Fitting a nanobody to an aromatic, acidic site on an archaeal protein

A site that mixes exposed tryptophans with charged side chains poses two chemical problems at once. The aromatic rings offer broad surfaces to cover with nonpolar atoms, while the neighboring carboxylates are costly to take out of water unless they receive polar partners. Here such a site lies on a polynucleotide kinase PNKP phosphatase domain-containing protein from Candidatus Thorarchaeota archaeon SMTZ-45, and the binder is a nanobody of 113 residues. All the structures and binding outcomes below are computed, and none has been measured in an experiment.

The target sequence, which may be one domain of the protein: MATYAVDIDGTLCVEDRDWWKYAEAKPIKRNIAKINRLYREGHTIVLYTSRYEDDREVTAKWMKKHGVNYHRIEFGKFRADFYIDSVAKRPEEL

The starting nanobody: EVQLVESGGGVVQPGGSLRLSCVASRIDYIINSLAWYRQTPGNQRDWLATIIRSGRTAYADSVKGRFTVSRDNAKNTVYLQMNSLRPEDTALYYCRDPIYDYWGQGTLVTVSS

Backbone model:
Amino acid sequence: MATYAVDIDGTLCVEDRDWWKYAEAKPIKRNIAKINRLYREGHTIVLYTSRYEDDREVTAKWMKKHGVNYHRIEFGKFRADFYIDSVAKRPEEL
Amino acid sequence: EVQLVESGGGVVQPGGSLRLSCVASRIDYIINSLAWYRQTPGNQRDWLATIIRSGRTAYADSVKGRFTVSRDNAKNTVYLQMNSLRPEDTALYYCRDPIYDYWGQGTLVTVSS
């Protein structure tokens, strides 16, 4: 049993920097299925996003529309070109 | 069910101005996100501008500097101020809540002499 911090843009949906299109973001269904499997296996799923807090409603509605299972959303992740982390995983490793 | 209602359309000369309004049919529905679109016959609806409750805005390049979206949260109303209007701005203008996919029926803007 583990806690997974899961990115949204580029991971669960196709990344588009245009925040006004978040409601219509295209889902990456294979990655959503992987996250939902981890959820069913009893892991804690925390969505961790560089989106702003005032995007919470559109983000949560999108998650419900596309059937993403999660425990909470944490906003305000620092945006970087690369993240270097000893526990990082790419979606294809799941 | 929520119905959005646009108003303020009409006929203006090139270079003129109009202000469109968008309101919701239900007082218990608070507009969080509102986008403006326009449509000419035979074409898809084009996105113009979006505003969210916090006041954050975005604009299509075709209308930047001429159109301003704003909101009055006390009246639960969103406005589109259209300045320096051109004949190509002639269209049916719609407001939309993109989160719930609610649309208005549209208000016609005609720019001609």

Numbering is sequential along each chain and does not follow an antibody scheme. Of the binder's three variable loops, CDR2 covers target Trp19 and Trp20 with Thr50 and Ala58, helped at Trp20 by framework Trp47. Binder Ile52, Ser54 and Arg56 gather around target Asp54. From CDR1, Asn32 hydrogen-bonds to target Glu57. From CDR3, Arg96 pairs with target Glu24, while Ile99 and Tyr100 lie against the helix carrying target Glu57, Val58 and Lys61.

Each mutant is made from the baseline, meaning the best design so far, and is compared with it. Edits are carried forward only when the mutant improves on that baseline.

Changing binder tyrosine 100 to phenylalanine is expected to reduce affinity. The ring still rests on target Lys61, but the hydrogen bond and packing with target Glu57 disappear. Since the two residues differ only by a hydroxyl, that group probably ties this part of CDR3 to the carboxylate.

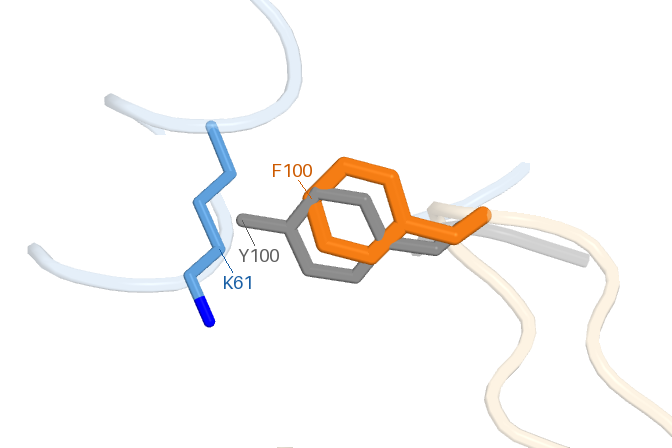
Tyrosine 100 to phenylalanine beside target Lys61, with the old binder laid onto the new pose, the old side chain gray, the new one orange and the target blue. Each close-up shows one of several predicted models, with close polar atoms joined by dashes; a bond that most other predictions lack is treated as absent in the text.

Asparagine 32 to glutamate, together with isoleucine 52 to leucine, is predicted to be advantageous, and both edits enter the baseline. Leu52 touches target Trp19 and Asp54, as isoleucine does. Glu32 gives up the hydrogen bond to target Glu57 and puts a negative charge beside it, which would ordinarily be unfavorable. The contacts do not explain the gain, although leucine may fit well enough to outweigh the repulsion.

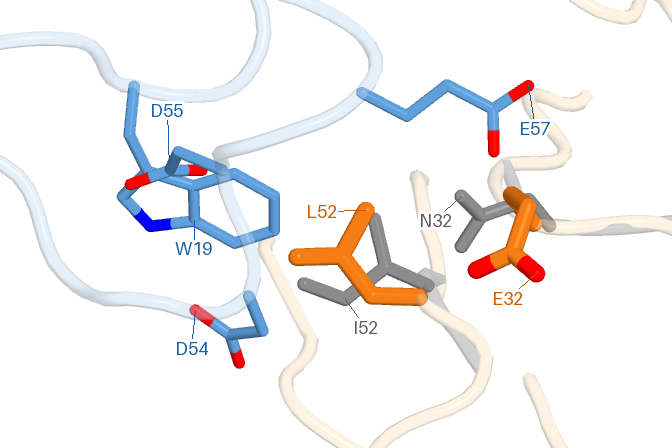
Isoleucine 52 to leucine and asparagine 32 to glutamate, with target Trp19, Asp54, Asp55 and Glu57.

The mutant combining threonine 50 to leucine and serine 54 to histidine is predicted to be severely damaging. In the baseline, Thr50 sits against both target tryptophans and Ser54 hydrogen-bonds to target Asp54. The mutant cannot be placed reliably on the target, so its contacts are unknown. Either larger side chain could crowd CDR2.

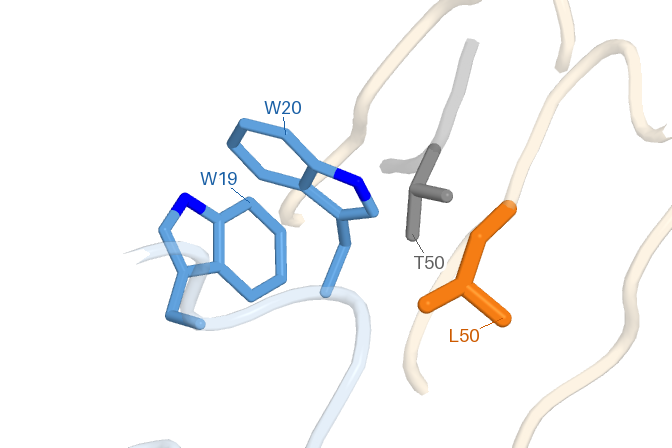
Threonine 50 to leucine, with target Trp19 and Trp20.

Isoleucine 99 to tryptophan is expected to reduce affinity sharply. Ile99 nestles against target Glu57, Val58 and Lys61, and with tryptophan no dependable bound arrangement emerges. A plausible reading is that the indole is too bulky for this spot on the helix.

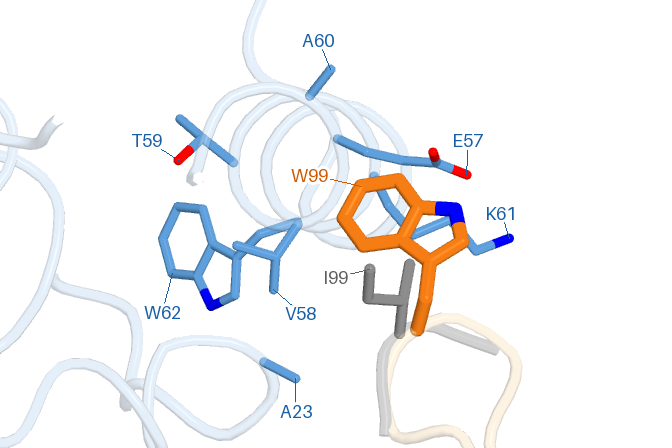
Isoleucine 99 to tryptophan, laid onto the baseline pose near target Ala23, Glu57, Val58, Lys61 and Trp62.

Taking glutamate 32 to asparagine and leucine 52 to alanine is predicted to be harmful. Asn32 recovers its hydrogen bond to target Glu57, and binder Ser54 gains a backbone hydrogen bond to target Asp54. Ala52, however, touches only target Trp19 and no longer reaches Asp54. The lost packing seems to cost more than the new hydrogen bonds return.

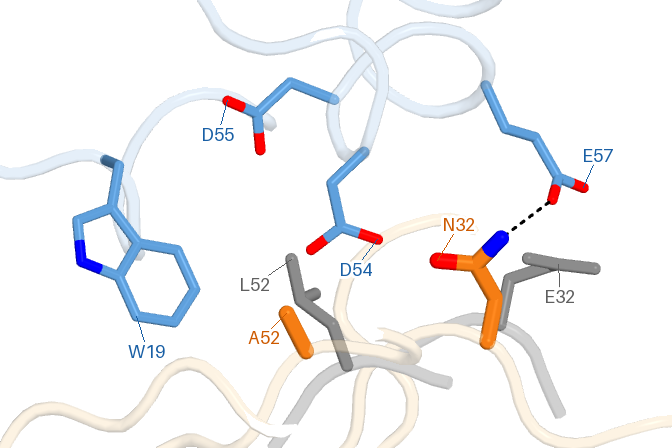
Leucine 52 to alanine and glutamate 32 to asparagine, with target Trp19, Asp54, Asp55 and Glu57.

On its own, leucine 52 to valine is expected to reduce affinity. Valine keeps the contact with target Trp19 but, like alanine, falls short of target Asp54. This single edit suggests that position 52 needs reach as well as nonpolar character.

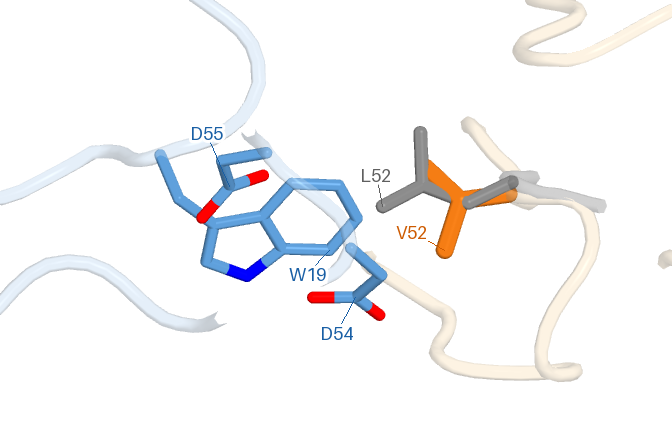
Leucine 52 to valine, with target Trp19, Asp54 and Asp55.

Isoleucine 99 to glutamine is predicted to be very harmful. Isoleucine's packing on the target helix gives way to a complex too uncertain to interpret. Although target Glu57 and Lys61 have charged tips, their stems are hydrocarbon, and together with Val58 they probably form a surface that suits isoleucine better than a polar amide.

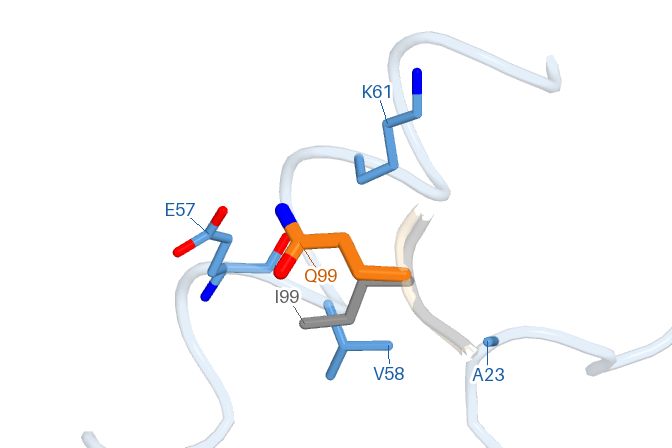
Isoleucine 99 to glutamine, laid onto the baseline pose with target Ala23, Glu57, Val58 and Lys61.

Pairing alanine 58 to isoleucine with arginine 96 to valine is expected to reduce affinity greatly. Ala58 lies against target Trp19 and Trp20, where a branched replacement may not fit, and valine cannot reproduce the salt bridge from Arg96 to target Glu24. The mutant has no trustworthy structure on the target, and the two effects cannot be separated.

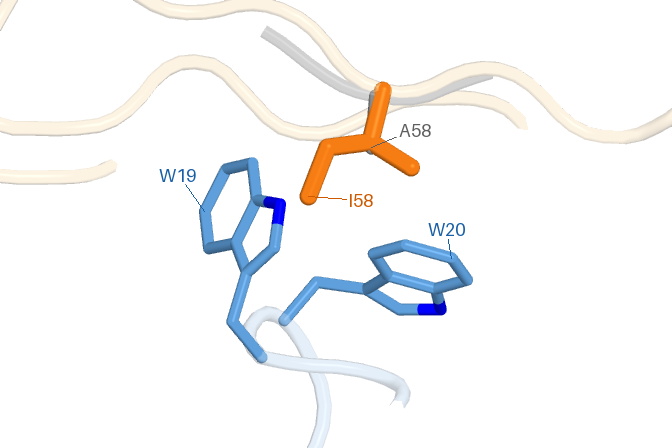
Alanine 58 to isoleucine, laid onto the baseline pose with target Trp19 and Trp20.

In CDR3, proline 98 to leucine plus tyrosine 100 to glutamine is predicted to be highly damaging. Position 98 only grazes the target, at Ala23 and Glu24 before and at Ala23 and Val58 after. Gln100 loses tyrosine's hold on target Glu57 and merely brushes Lys61. That loss is a likely cause, though removing proline may also loosen the loop.

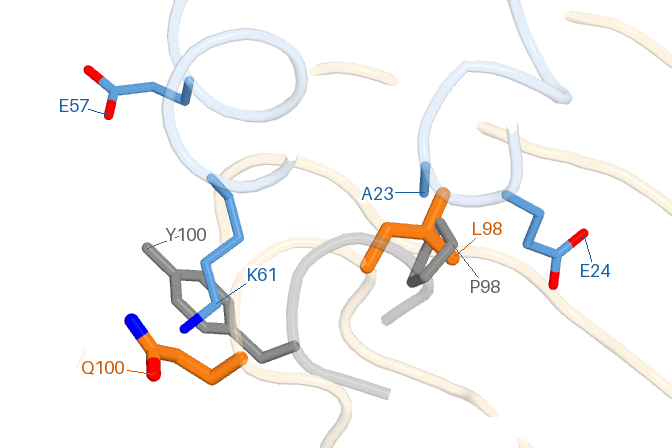
Tyrosine 100 to glutamine and proline 98 to leucine, with target Ala23, Glu24, Glu57 and Lys61.

In CDR1, isoleucine 30 to serine plus serine 33 to methionine is predicted to be helpful, and this mutant becomes the baseline. Neither original residue has a lasting contact with the target, nor does Ser30. Met33, though, reaches target Trp19 and Val58, while binder Tyr100 stops packing against target Glu57. The flexible, nonpolar methionine plausibly supplies the gain by linking the tryptophan patch to the neighboring helix, but it is not tested apart from Ser30.

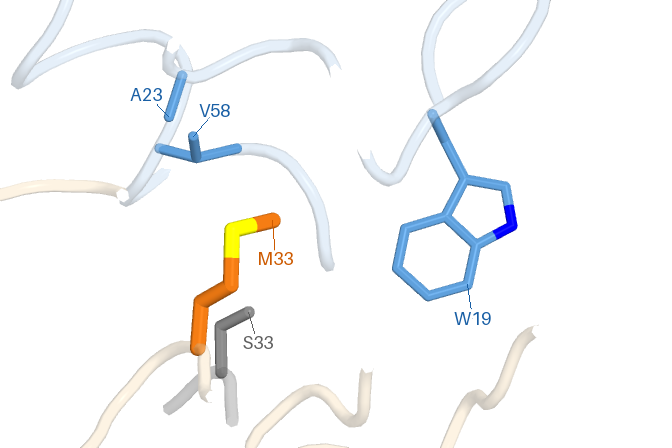
Serine 33 to methionine, with target Trp19, Ala23 and Val58.

Glutamate 32 to asparagine, now made alone, is expected to enhance affinity and is carried forward. Where Glu32 simply leans on target Glu57, Asn32 hydrogen-bonds to it, and a neutral donor is a natural partner for a carboxylate. In hindsight, this suggests that position 52 drives the outcomes of both earlier mutants that pair it with position 32.

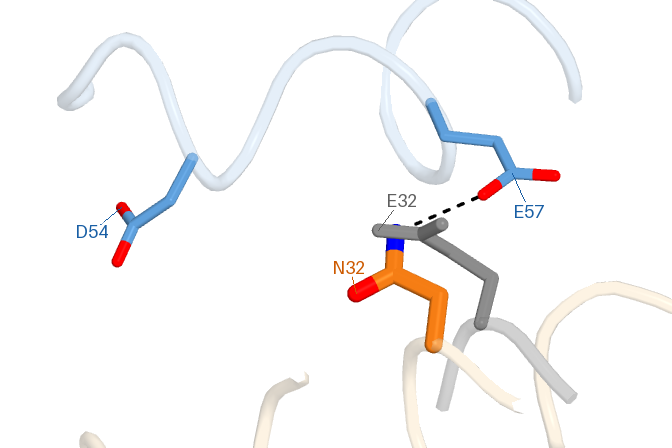
Glutamate 32 to asparagine, with target Asp54 and Glu57.

Arginine 96 to asparagine, combined with isoleucine 99 to arginine, is predicted to be severely harmful. The edits remove both the charge that pairs with target Glu24 and the compact nonpolar group on target Val58, and no convincing complex is found. Placing an arginine elsewhere along this acidic surface apparently does not compensate.

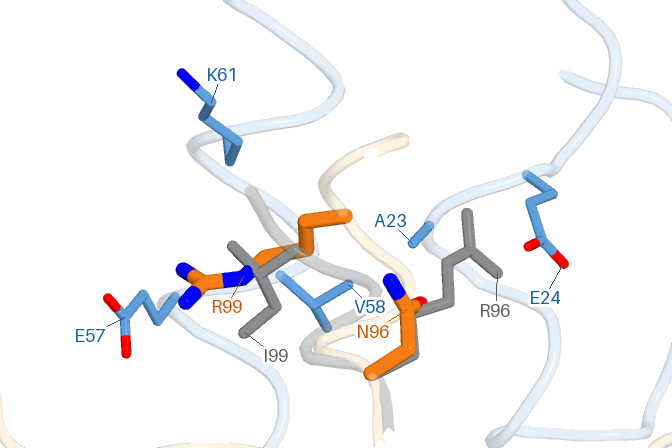
Isoleucine 99 to arginine and arginine 96 to asparagine, laid onto the baseline pose with target Ala23, Glu24, Glu57, Val58 and Lys61.

A mutant carrying leucine 52 to isoleucine and arginine 96 to aspartate is expected to reduce affinity. Ile52 retains the contacts with target Trp19 and Asp54, whereas Asp96 loses the salt bridge to target Glu24 and finds no stable partner. The broken charge pair is the more visible explanation, but the altered branching at position 52 may contribute.

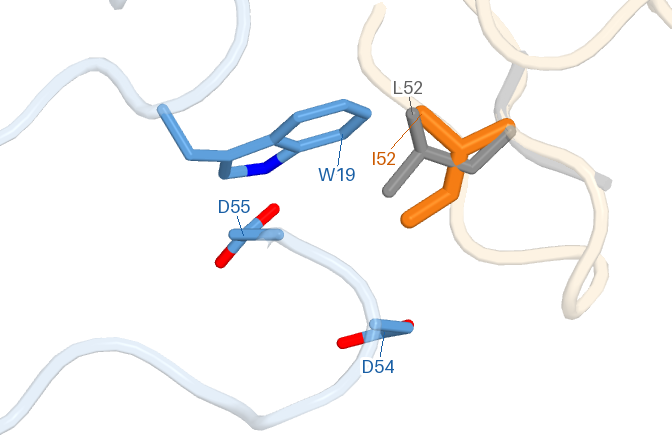
Leucine 52 to isoleucine, with target Trp19, Asp54 and Asp55.

Changing isoleucine 99 to alanine is predicted to be damaging. The remaining methyl group touches target Val58 but misses Glu57 and Lys61. The penalty is milder than those of tryptophan and glutamine on an earlier baseline, so underfilling this spot may be less disruptive than adding bulk or polarity.

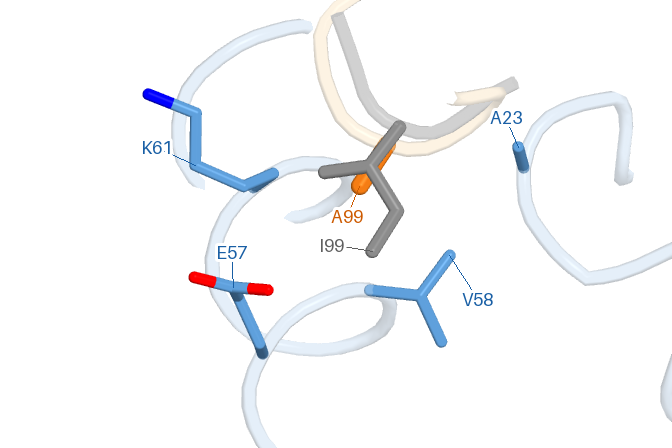
Isoleucine 99 to alanine, with target Ala23, Glu57, Val58 and Lys61.

With Met33 and Asn32 in the binder, leucine 52 to valine is expected to reduce affinity once more. Contact with target Trp19 survives and contact with Asp54 is lost, so the preference for a longer side chain appears to persist despite the changes in CDR1.

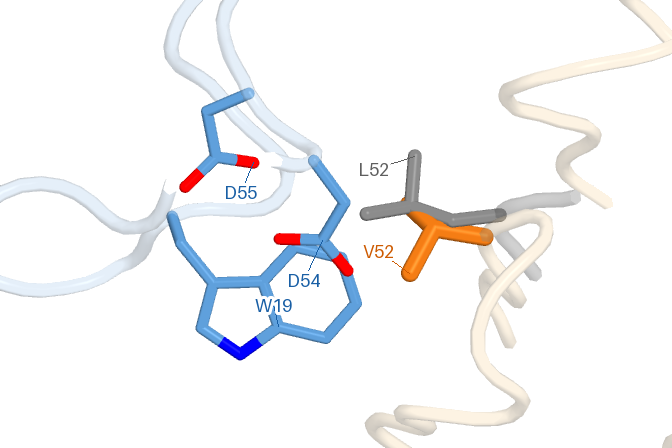
Leucine 52 to valine beside target Trp19, Asp54 and Asp55.

Leucine 34 to valine together with leucine 52 to alanine is predicted to be strongly damaging. Position 34 makes no consistent target contact in either form. Ala52 loses target Asp54, and binder Met33 also slips off target Val58. Leu34 may help to position its neighbor, although this pair of edits cannot establish that.

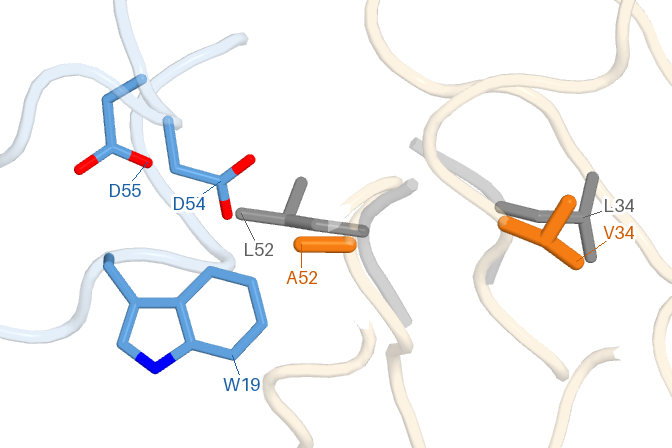
Leucine 52 to alanine and leucine 34 to valine, with target Trp19, Asp54 and Asp55.

Combining threonine 50 to glutamate with arginine 96 to serine is expected to reduce affinity by a wide margin. The mutant's placement is too uncertain for new contacts to be read. Judging from the baseline, glutamate would press a charge against target Trp19 and Trp20, while serine would forfeit the salt bridge to target Glu24.

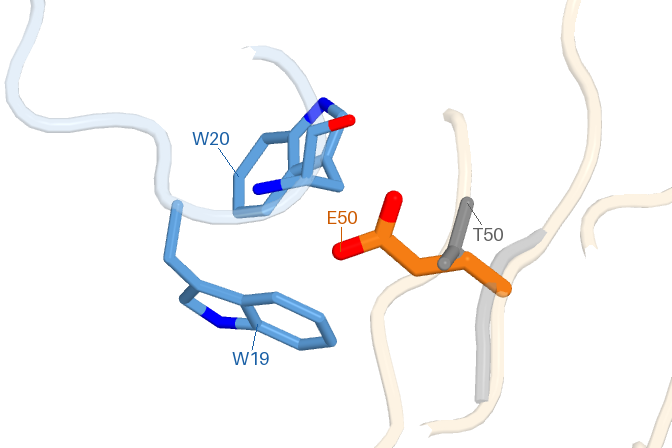
Threonine 50 to glutamate, laid onto the baseline pose with target Trp19 and Trp20.

The best design overall differs from the start by isoleucine 30 to serine, serine 33 to methionine and isoleucine 52 to leucine, with position 32 back at asparagine. Together these edits are predicted to be highly advantageous, and the interface is modelled with confidence.

Its sequence: EVQLVESGGGVVQPGGSLRLSCVASRIDYSINMLAWYRQTPGNQRDWLATILRSGRTAYADSVKGRFTVSRDNAKNTVYLQMNSLRPEDTALYYCRDPIYDYWGQGTLVTVSS

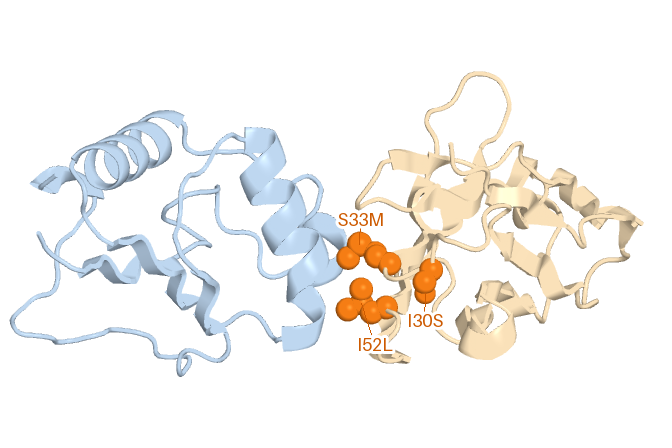
The whole final complex, with the target pale blue, the binder pale orange and the side chains that differ from the start as orange spheres.

For this target, the predictions favor nonpolar side chains of well-matched size over the tryptophans and the adjacent helix. In the binder, that means leucine at 52 to span target Trp19 and Asp54, isoleucine at 99 against target Glu57, Val58 and Lys61, and probably methionine at 33 to join target Trp19 to Val58. Binder Trp47 and the small residues Thr50 and Ala58 complete the cover over the tryptophans.

Around this core, the predictions favor hydrogen-bond donors and positive charges facing the target's acids: binder Asn32 and Tyr100 for Glu57, Ser54 for Asp54, Arg56 for Asp54 and Asp55, and Arg96 for Glu24. They argue against shortening residue 52, putting a bulky, polar or tiny residue at 99, removing the hydroxyl at 100, or placing an acid at 32. Enlarging residues 50, 54 or 58 and giving up Arg96 also look unfavorable, though that evidence comes only from paired edits, and the roles of Trp47 and Arg56 rest on modelled contacts alone.